# A minibinder against a Mesorhizobium DUF982 domain-containing protein

Target sequence: MPHRWFNPPVYVKTERPGLRLGVNRVDAAAEELLKWSNRGPKWRLAAEACLSAMDGKMPGNDFRLLFEAAADEEEMLLPD

Starting binder, 67 residues: MSEEEEKEIEELAKEVEEKLKKLGDRADEEMILLLKLIKAFARRSSNFKAVMSYFEEVLRAVEKKMQ

In silico complex, binder last:
Amino acid sequence: MPHRWFNPPVYVKTERPGLRLGVNRVDAAAEELLKWSNRGPKWRLAAEACLSAMDGKMPGNDFRLLFEAAADEEEMLLPD
Amino acid sequence: MSEEEEKEIEELAKEVEEKLKKLGDRADEEMILLLKLIKAFARRSSNFKAVMSYFEEVLRAVEKKMQ
């Protein structure tokens, strides 16, 4: 279980202005990564970490740090 | 997802993998990584349209490089 979720959530933009999505599961984060188009260096690190976390090889909170960086790179990251 | 939808996903995934293999060293690392992530997502998703769309994106990219 600690490999499949993380806390606190990472908040990201949605299609609806003024609404945010709190991501706290590795599989939900995978879907967000797939939606993003920049796919820069932090995205690549987060995608690799995502696969590792899904395989139980990385704690979810370690993945969280990389996912947050990818969200920032994509300009999707929201405060909180 | 229906059994028919699962079969369609599997056939598309096979086509993507076969074409990616034909590219060999011309396949960029992003494309390979993206396919791995899509496959991992597909194993846990019930959203047929989203899964098909992600595989189709990679297929288009692979076919463009093959031309």
């Amino acid at each position: 279980m600690p490999h499949r979720w993380f806390n606190p959530p990472v908040y990201v933009k949605t299609e609806r202005p003024g609404l945010r999505l709190g991501v706290n599961r590795v599989d939900a984060a995978a879907e967000e990564l797939l939606k993003w188009s920049n796919r820069g260096p932090k995205w690549r690190l987060a995608a690799e970490a995502c696969l590792s976390a899904m395989d139980g090889k990385m704690p979810g909170n370690d993945f969280r740090l990389l996912f947050e960086a990818a969200a920032d790179e994509e300009e999707m990251l929201l405060p909180d | 997802m229906s059994e028919e939808e699962e079969k369609e996903i599997e056939e598309l995934a096979k086509e993507v993998e076969e074409k990616l293999k034909k590219l060999g060293d011309r396949a960029d690392e992003e494309m390979i990584l993206l396919l791995k992530l899509i496959k991992a997502f597909a194993r846990r998703s019930s959203n047929f349209k989203a899964v098909m769309s992600y595989f189709e994106e990679v297929l288009r990219a692979v076919e463009k490089k093959m031309q």

The site on this DUF982 protein was mostly helical. Target Ala30, Leu33, Leu34, Trp43, Ala47, Cys50, Leu51 and Met54 formed a nonpolar patch, bordered by charged residues including Glu31, Arg39, Arg44 and Glu48. The binder laid its second helix across the patch, with its third helix alongside.

All structures and changes in binding described here were computed, and none was measured in the lab. Each design was made from, and compared with, the best one so far, called the reference.

## The middle of the second helix

The first design put tyrosine in place of binder Leu37 and leucine in place of binder Arg44. Leu37 had rested against target Leu33, Leu34 and Cys50, while the arginine lay near the like charge of target Arg4. The result was a large predicted loss. Tyr37 reached more of the patch and hydrogen-bonded to the backbone of target Ala30, but binder Glu30 and Ile38 lost packing contacts. The bulky, polar-tipped ring may have fitted poorly here, although neither change was tested alone.

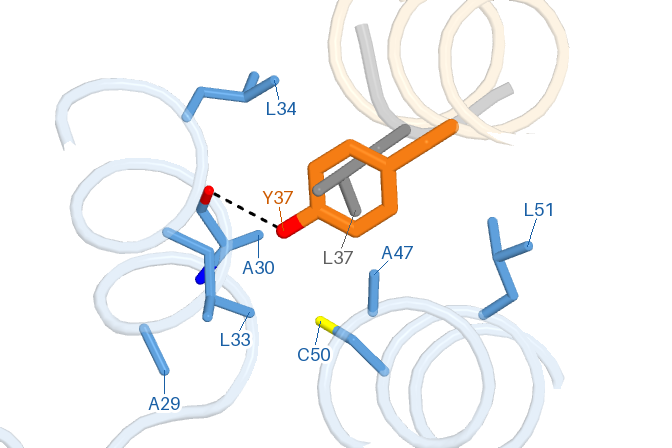
Tyrosine in place of binder Leu37, with the old side chain gray, the new one orange, and target residues including Ala30, Leu33, Leu34 and Cys50 blue. In every panel, a dashed line is a polar contact in that particular model; only those that persist from model to model count as bonds in the text.

Next came threonine in place of binder Ile38, which had leaned on target Leu34. Predicted affinity rose, and this design became the reference. Thr38 only grazed that leucine, but binder Tyr54 now met target Glu31 and hydrogen-bonded to it. A smaller side chain may have let the third helix settle closer to the target.

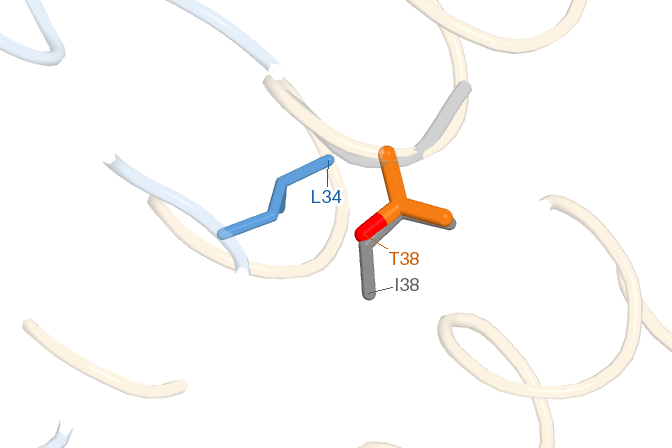
Threonine in place of binder Ile38, beside target Leu34.

Alanine in place of binder Leu34 was then combined with arginine in place of Lys36. The leucine had contacted target Arg39 and Trp43, and the lysine target Leu51. The calculation favored the pair, and both were carried forward. Ala34 made only light contact and Arg36 stayed on Leu51, while binder Glu29 gained a salt bridge to target Arg44 and binder Glu30 reached target Trp43. The helix may have seated better, but the credit could not be divided between the changes.

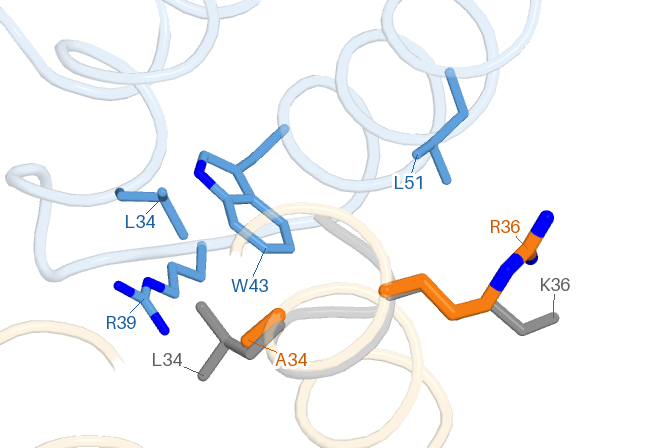
Alanine in place of binder Leu34 and arginine in place of Lys36, with target Leu34, Arg39, Trp43 and Leu51.

## The surface beside target Trp43

Binder Leu33 lay against target Trp43, Arg44, Ala47 and Glu48, whereas binder Ala50 just brushed target Glu31. A design with glutamate in place of Leu33 and isoleucine in place of Ala50 was computed to be strongly unfavorable. The binder shifted, and Glu33 sat near the like charge of target Glu48, without the leucine's packing. Ile50 gained contacts with target Glu31, Leu34 and Lys35, so lost nonpolar contact and repulsion at position 33 seemed the likelier causes.

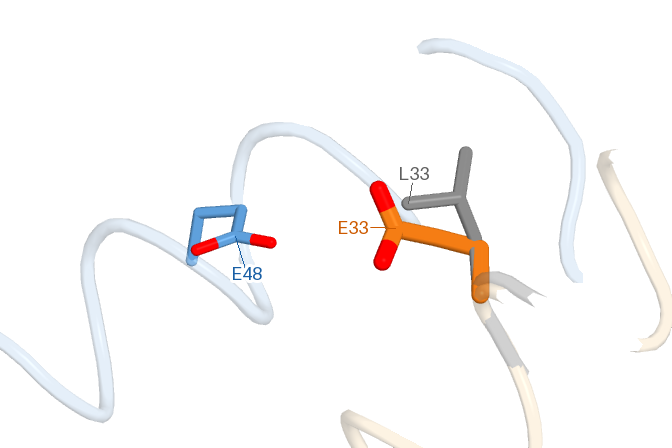
Glutamate in place of binder Leu33 near target Glu48, with the old binder overlaid on the new pose.

Glutamine in place of binder Leu33, on its own, replaced the same leucine beside target Trp43 with an uncharged polar group. Predicted affinity fell sharply. Gln33 touched target Arg44 and hydrogen-bonded to Glu48, but it left Trp43 and Ala47, and the binder again moved. Charge was therefore not needed for a loss, which suggested that this spot required a hydrophobic side chain.

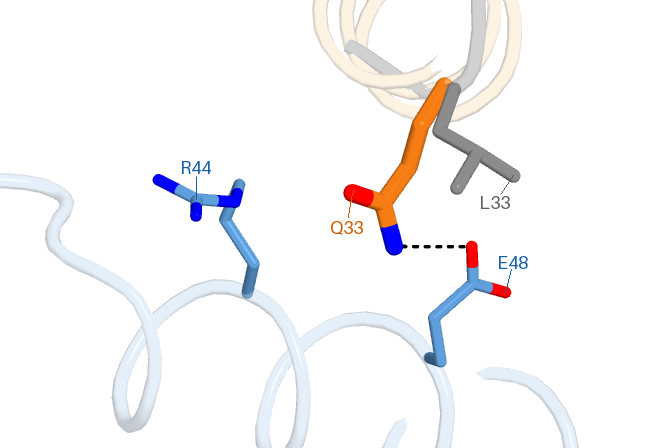
Glutamine in place of binder Leu33 near target Arg44 and Glu48, with the old binder overlaid on the new pose.

## The third helix and target Glu31

The following design had phenylalanine in place of both binder Leu35 and Tyr54. Leu35 had no lasting target contact, while Tyr54 lay against target Glu31, Leu34 and Lys35 and hydrogen-bonded to Glu31. This gave a predicted gain, and both changes joined the reference. Phe54 kept the same neighbors without the hydrogen bond, Phe35 stayed off the target, and binder Phe41 gained contact with target Ala30. Perhaps the hydroxyl had not repaid the cost of shedding water, or Phe35 helped within the binder itself.

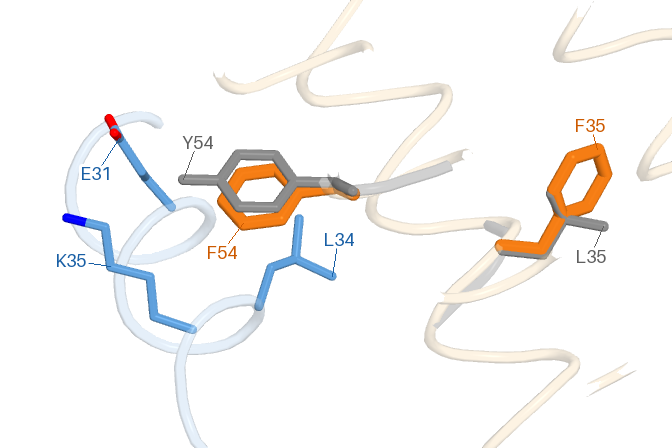
Phenylalanine in place of binder Tyr54 and Leu35, with target Glu31, Leu34 and Lys35.

Tryptophan in place of binder Phe54 came with isoleucine in place of Ala40. The phenylalanine had covered target Glu31, Leu34 and Lys35, and the alanine had scarcely reached target Leu51 and Met54. Together they were predicted to diminish binding greatly. Trp54 kept the ring's partners and Ile40 pressed against Leu51 and Met54, but binder Phe41 came off target Ala30. Extra bulk at either position may have propped the surfaces apart.

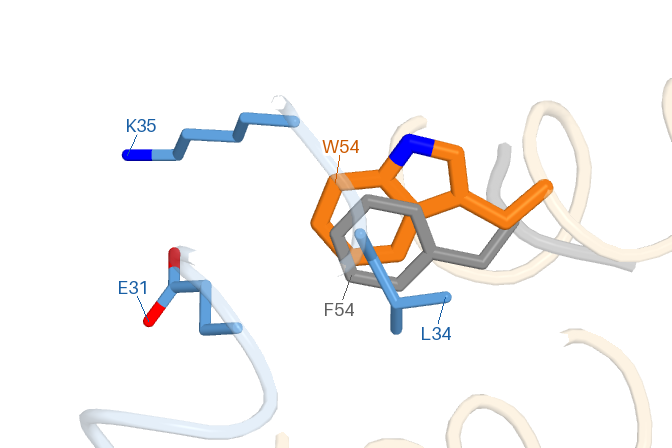
Tryptophan in place of binder Phe54, with target Glu31, Leu34 and Lys35.

Isoleucine in place of binder Phe54 removed the ring that spanned target Glu31, Leu34 and Lys35. The calculation disfavored it. Ile54 held only Leu34, and binder Glu57 lost its salt bridge to target Arg39, though new salt bridges formed elsewhere. A short, branched side chain probably could not cover this surface as a flat ring did.

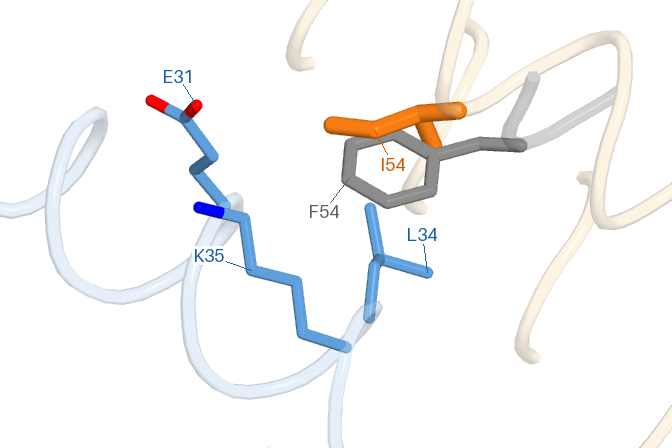
Isoleucine in place of binder Phe54, with target Glu31, Leu34 and Lys35.

## Along the nonpolar patch

Another design placed isoleucine in place of binder Leu33, the neighbor of target Trp43, Arg44, Ala47 and Glu48, and histidine in place of binder Asn47, a loop residue that skimmed target Glu31. Predicted affinity was about unchanged, so the reference stood. Ile33 kept the leucine's contacts except Ala47, and His47 hydrogen-bonded to Glu31. This fitted the idea that hydrophobic character mattered more than exact shape at position 33.

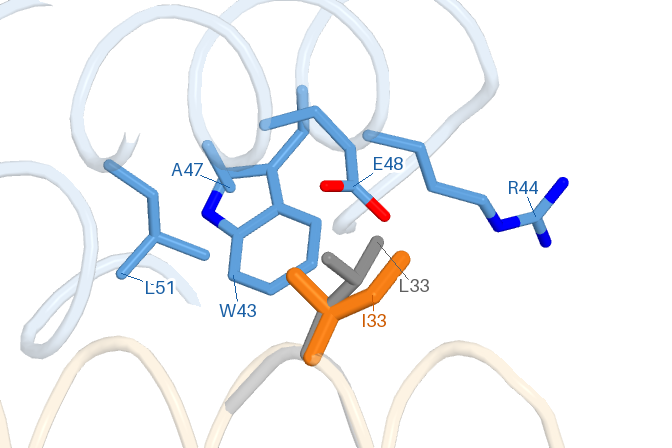
Isoleucine in place of binder Leu33, with target Trp43, Arg44, Ala47, Glu48 and Leu51.

Isoleucine in place of binder Ala40 returned, now with isoleucine in place of Glu15. The alanine had lightly touched target Leu51 and Met54, and Glu15, in the first helix, had no stable target partner. The outcome was a predicted loss. Ile40 again engaged Leu51 and Met54, but binder Leu37 and Phe41 both lost target Ala30, and binder Arg44 lost a hydrogen bond to the target's Met54 backbone. Ile40 may have acted as a wedge, although an indirect effect of Ile15 could not be excluded.

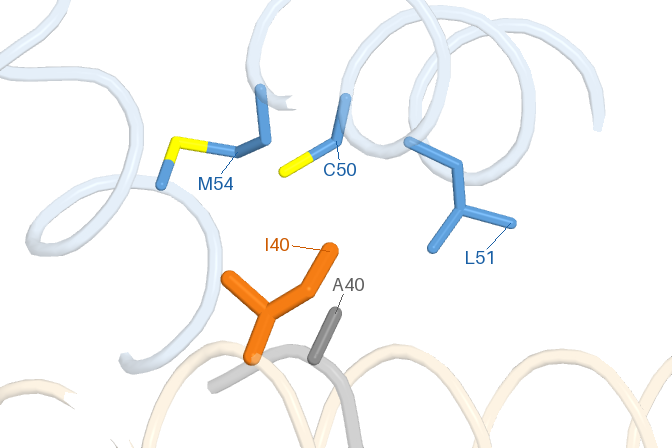
Isoleucine in place of binder Ala40, with target Cys50, Leu51 and Met54.

Arginine then went in place of both binder Glu30 and Phe41. Glu30 had touched target Trp43 and formed a salt bridge with Arg39, while Phe41 had rested on target Ala30 and Glu31. The calculation strongly disfavored this design. Arg30 lay against target Arg39, Trp43 and Arg44. Arg41 paired with target Glu31 and hydrogen-bonded to the backbone of Asp27, yet binder Leu37 lost target Ala30. Bringing a charge onto the nonpolar patch was a plausible cause, though placing Arg30 among target arginines may also have hurt.

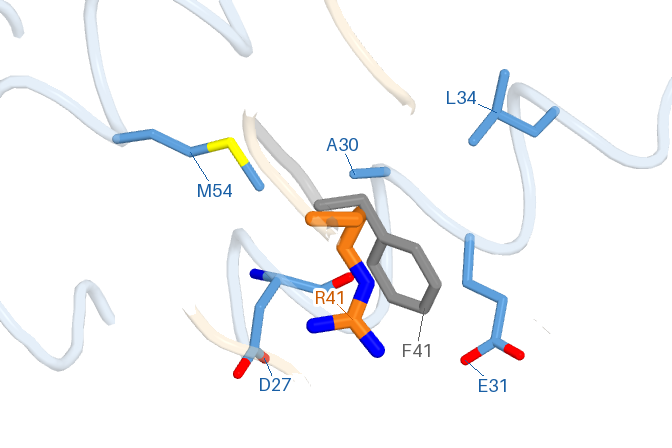
Arginine in place of binder Phe41, with target Asp27, Ala30, Glu31, Leu34 and Met54.

## The rim near target Met54 and Arg39

Binder Arg44 lay against target Met54 and hydrogen-bonded to its backbone, close to target Arg4. Aspartate in place of this binder arginine left predicted binding about level. Asp44 made no persistent contact, while binder Arg43 formed a salt bridge with target Asp55 and binder Ala40 closed on Met54. Either these neighbors compensated or the original contacts had been worth little.

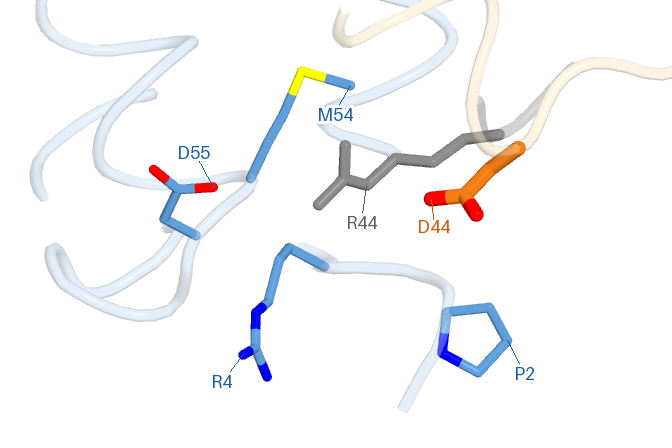
Aspartate in place of binder Arg44, with target Pro2, Arg4, Met54 and Asp55.

Tyrosine was tried in place of both binder Ala34, which had grazed target Leu34, Arg39 and Trp43, and binder Arg44, the partner of target Met54. The calculation showed no clear preference. Tyr34 made fuller contact with the alanine's neighbors and hydrogen-bonded to the backbone of target Leu34, while Tyr44 hardly reached Met54. Position 34 apparently had room for a ring, so the earlier gain with alanine was unlikely to reflect a simple need for small size.

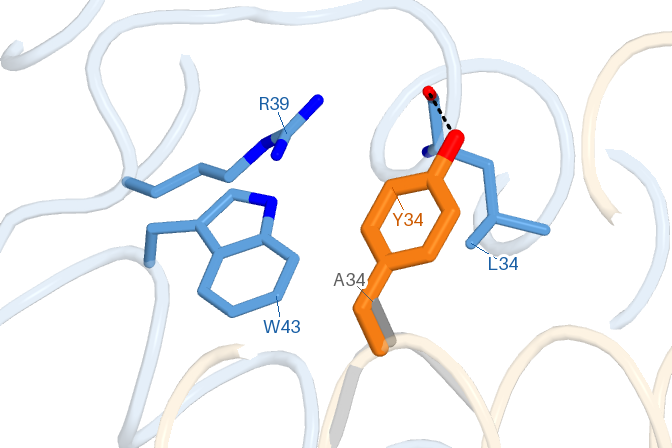
Tyrosine in place of binder Ala34, with target Leu34, Arg39 and Trp43.

Lysine in place of binder Glu30 reversed the charge of a residue that had touched target Trp43 and paired with Arg39. Predicted affinity hardly moved. Lys30 stretched along target Arg39, Trp43 and Arg44 and hydrogen-bonded to the Arg39 backbone. The salt bridge thus seemed replaceable, which cast more suspicion on Arg41 in the double-arginine design.

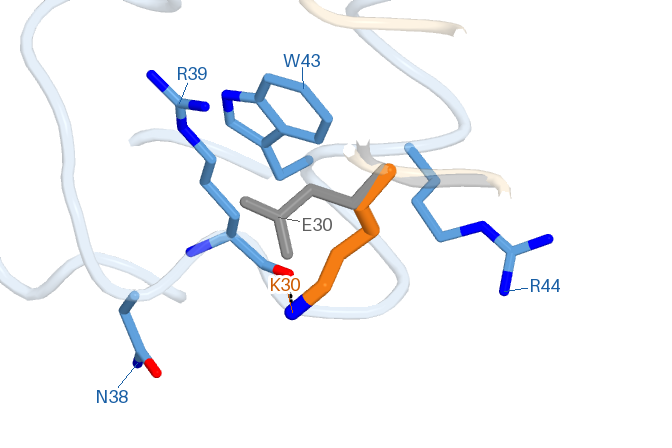
Lysine in place of binder Glu30, with target Asn38, Arg39, Trp43 and Arg44.

Asparagine in place of binder Ala34 brought a polar group to the loose contact with target Leu34, Arg39 and Trp43. It was computed to be roughly neutral. Asn34 touched those residues just as lightly, and contacts elsewhere were both gained and lost. The position was probably open enough to accept varied chemistry.

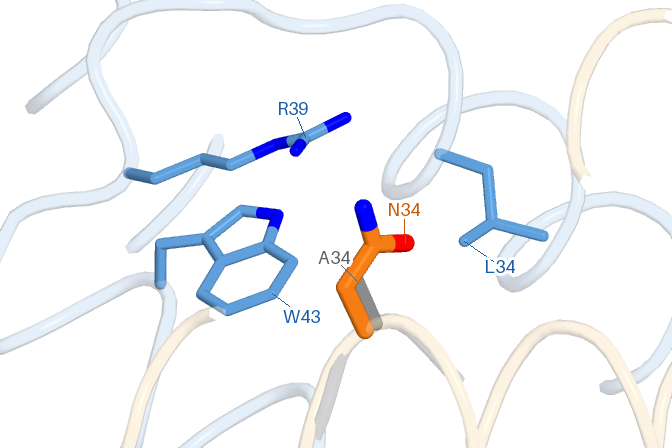
Asparagine in place of binder Ala34, with target Leu34, Arg39 and Trp43.

## The rim and the binder's outlying positions

Serine in place of binder Arg44, which had contacted target Met54, was paired with lysine in place of binder Leu12, which had no regular target contact. Neither a gain nor a loss was predicted. Ser44 only brushed target Asp27 and Met54, and Lys12 stayed out of the interface. Again the arginine's hydrogen bond appeared dispensable.

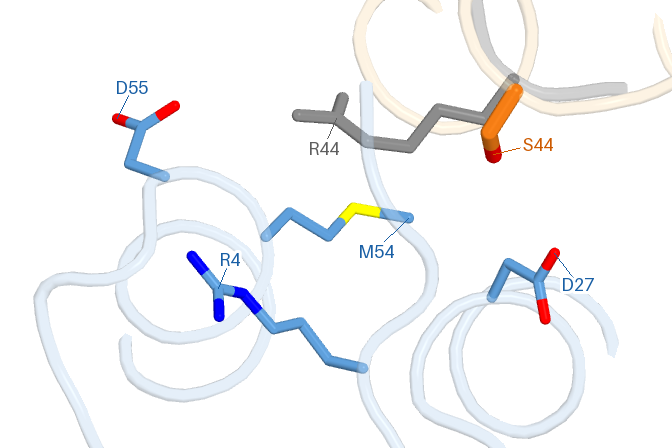
Serine in place of binder Arg44, with target Arg4, Asp27, Met54 and Asp55.

The same serine in place of binder Arg44, beside target Met54, was also combined with asparagine in place of binder Lys14, which lay outside the interface. Computed binding stayed close to the reference. Ser44 again made faint contact, Asn14 found no partner, and binder Ala40 settled against Met54. Losing the hydrogen bond may have been balanced by removing a positive charge near target Arg4.

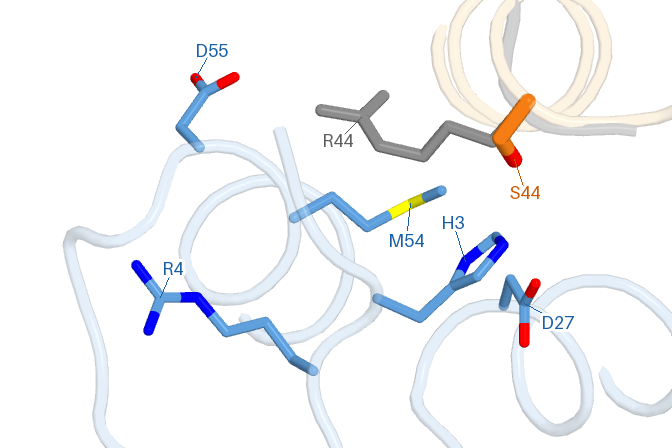
Serine in place of binder Arg44, with target His3, Arg4, Asp27, Met54 and Asp55.

Glutamate in place of binder Lys14 and alanine in place of Lys49 altered two residues with no sustained target contact. Predicted affinity was essentially the same. Neither new side chain engaged the target, which probably explained the lack of effect.

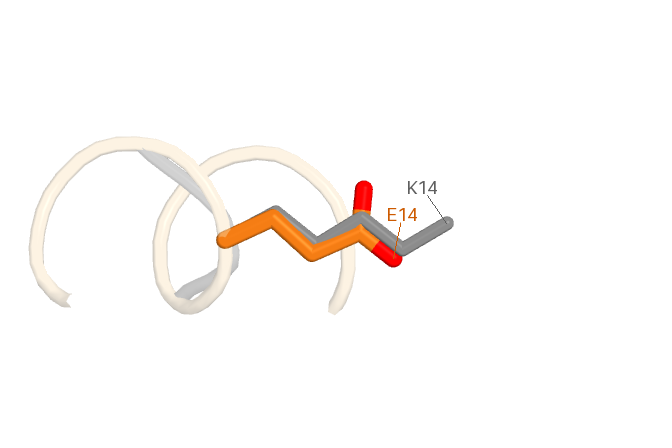
Glutamate in place of binder Lys14, with no target residue near enough to be drawn.

## The interface as a whole

The best design was the reference established by the two phenylalanine changes. It carried Ala34, Phe35, Arg36, Thr38 and Phe54, its predicted binding was far better than that of the starting binder, and its interface was modelled with confidence.

Final binder: MSEEEEKEIEELAKEVEEKLKKLGDRADEEMILAFRLTKAFARRSSNFKAVMSFFEEVLRAVEKKMQ

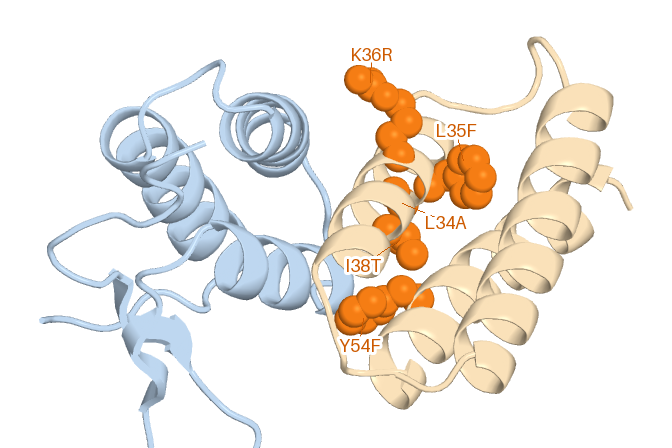
The final complex, with the target pale blue, the binder pale orange, and side chains that differ from the start shown as orange spheres.

The predictions favored a hydrophobic face built from binder positions 33, 37, 41 and 54. Position 33 called for an aliphatic side chain, leucine or isoleucine, against target Trp43. Position 54 did best with phenylalanine across target Glu31, Leu34 and Lys35. Leucine at 37, alanine at 40 and phenylalanine at 41 looked worth keeping, although their replacements were only tested alongside other changes. At 38, threonine was favored over isoleucine.

Binder positions 30, 34 and 44 tolerated varied side chains. The choices to avoid, by these predictions, were a polar residue at 33 and isoleucine at 54, and probably also extra bulk at 37, 40 or 54 and a charge at 41. New hydrogen bonds and salt bridges did not rescue predicted binding when the nonpolar face fitted less well.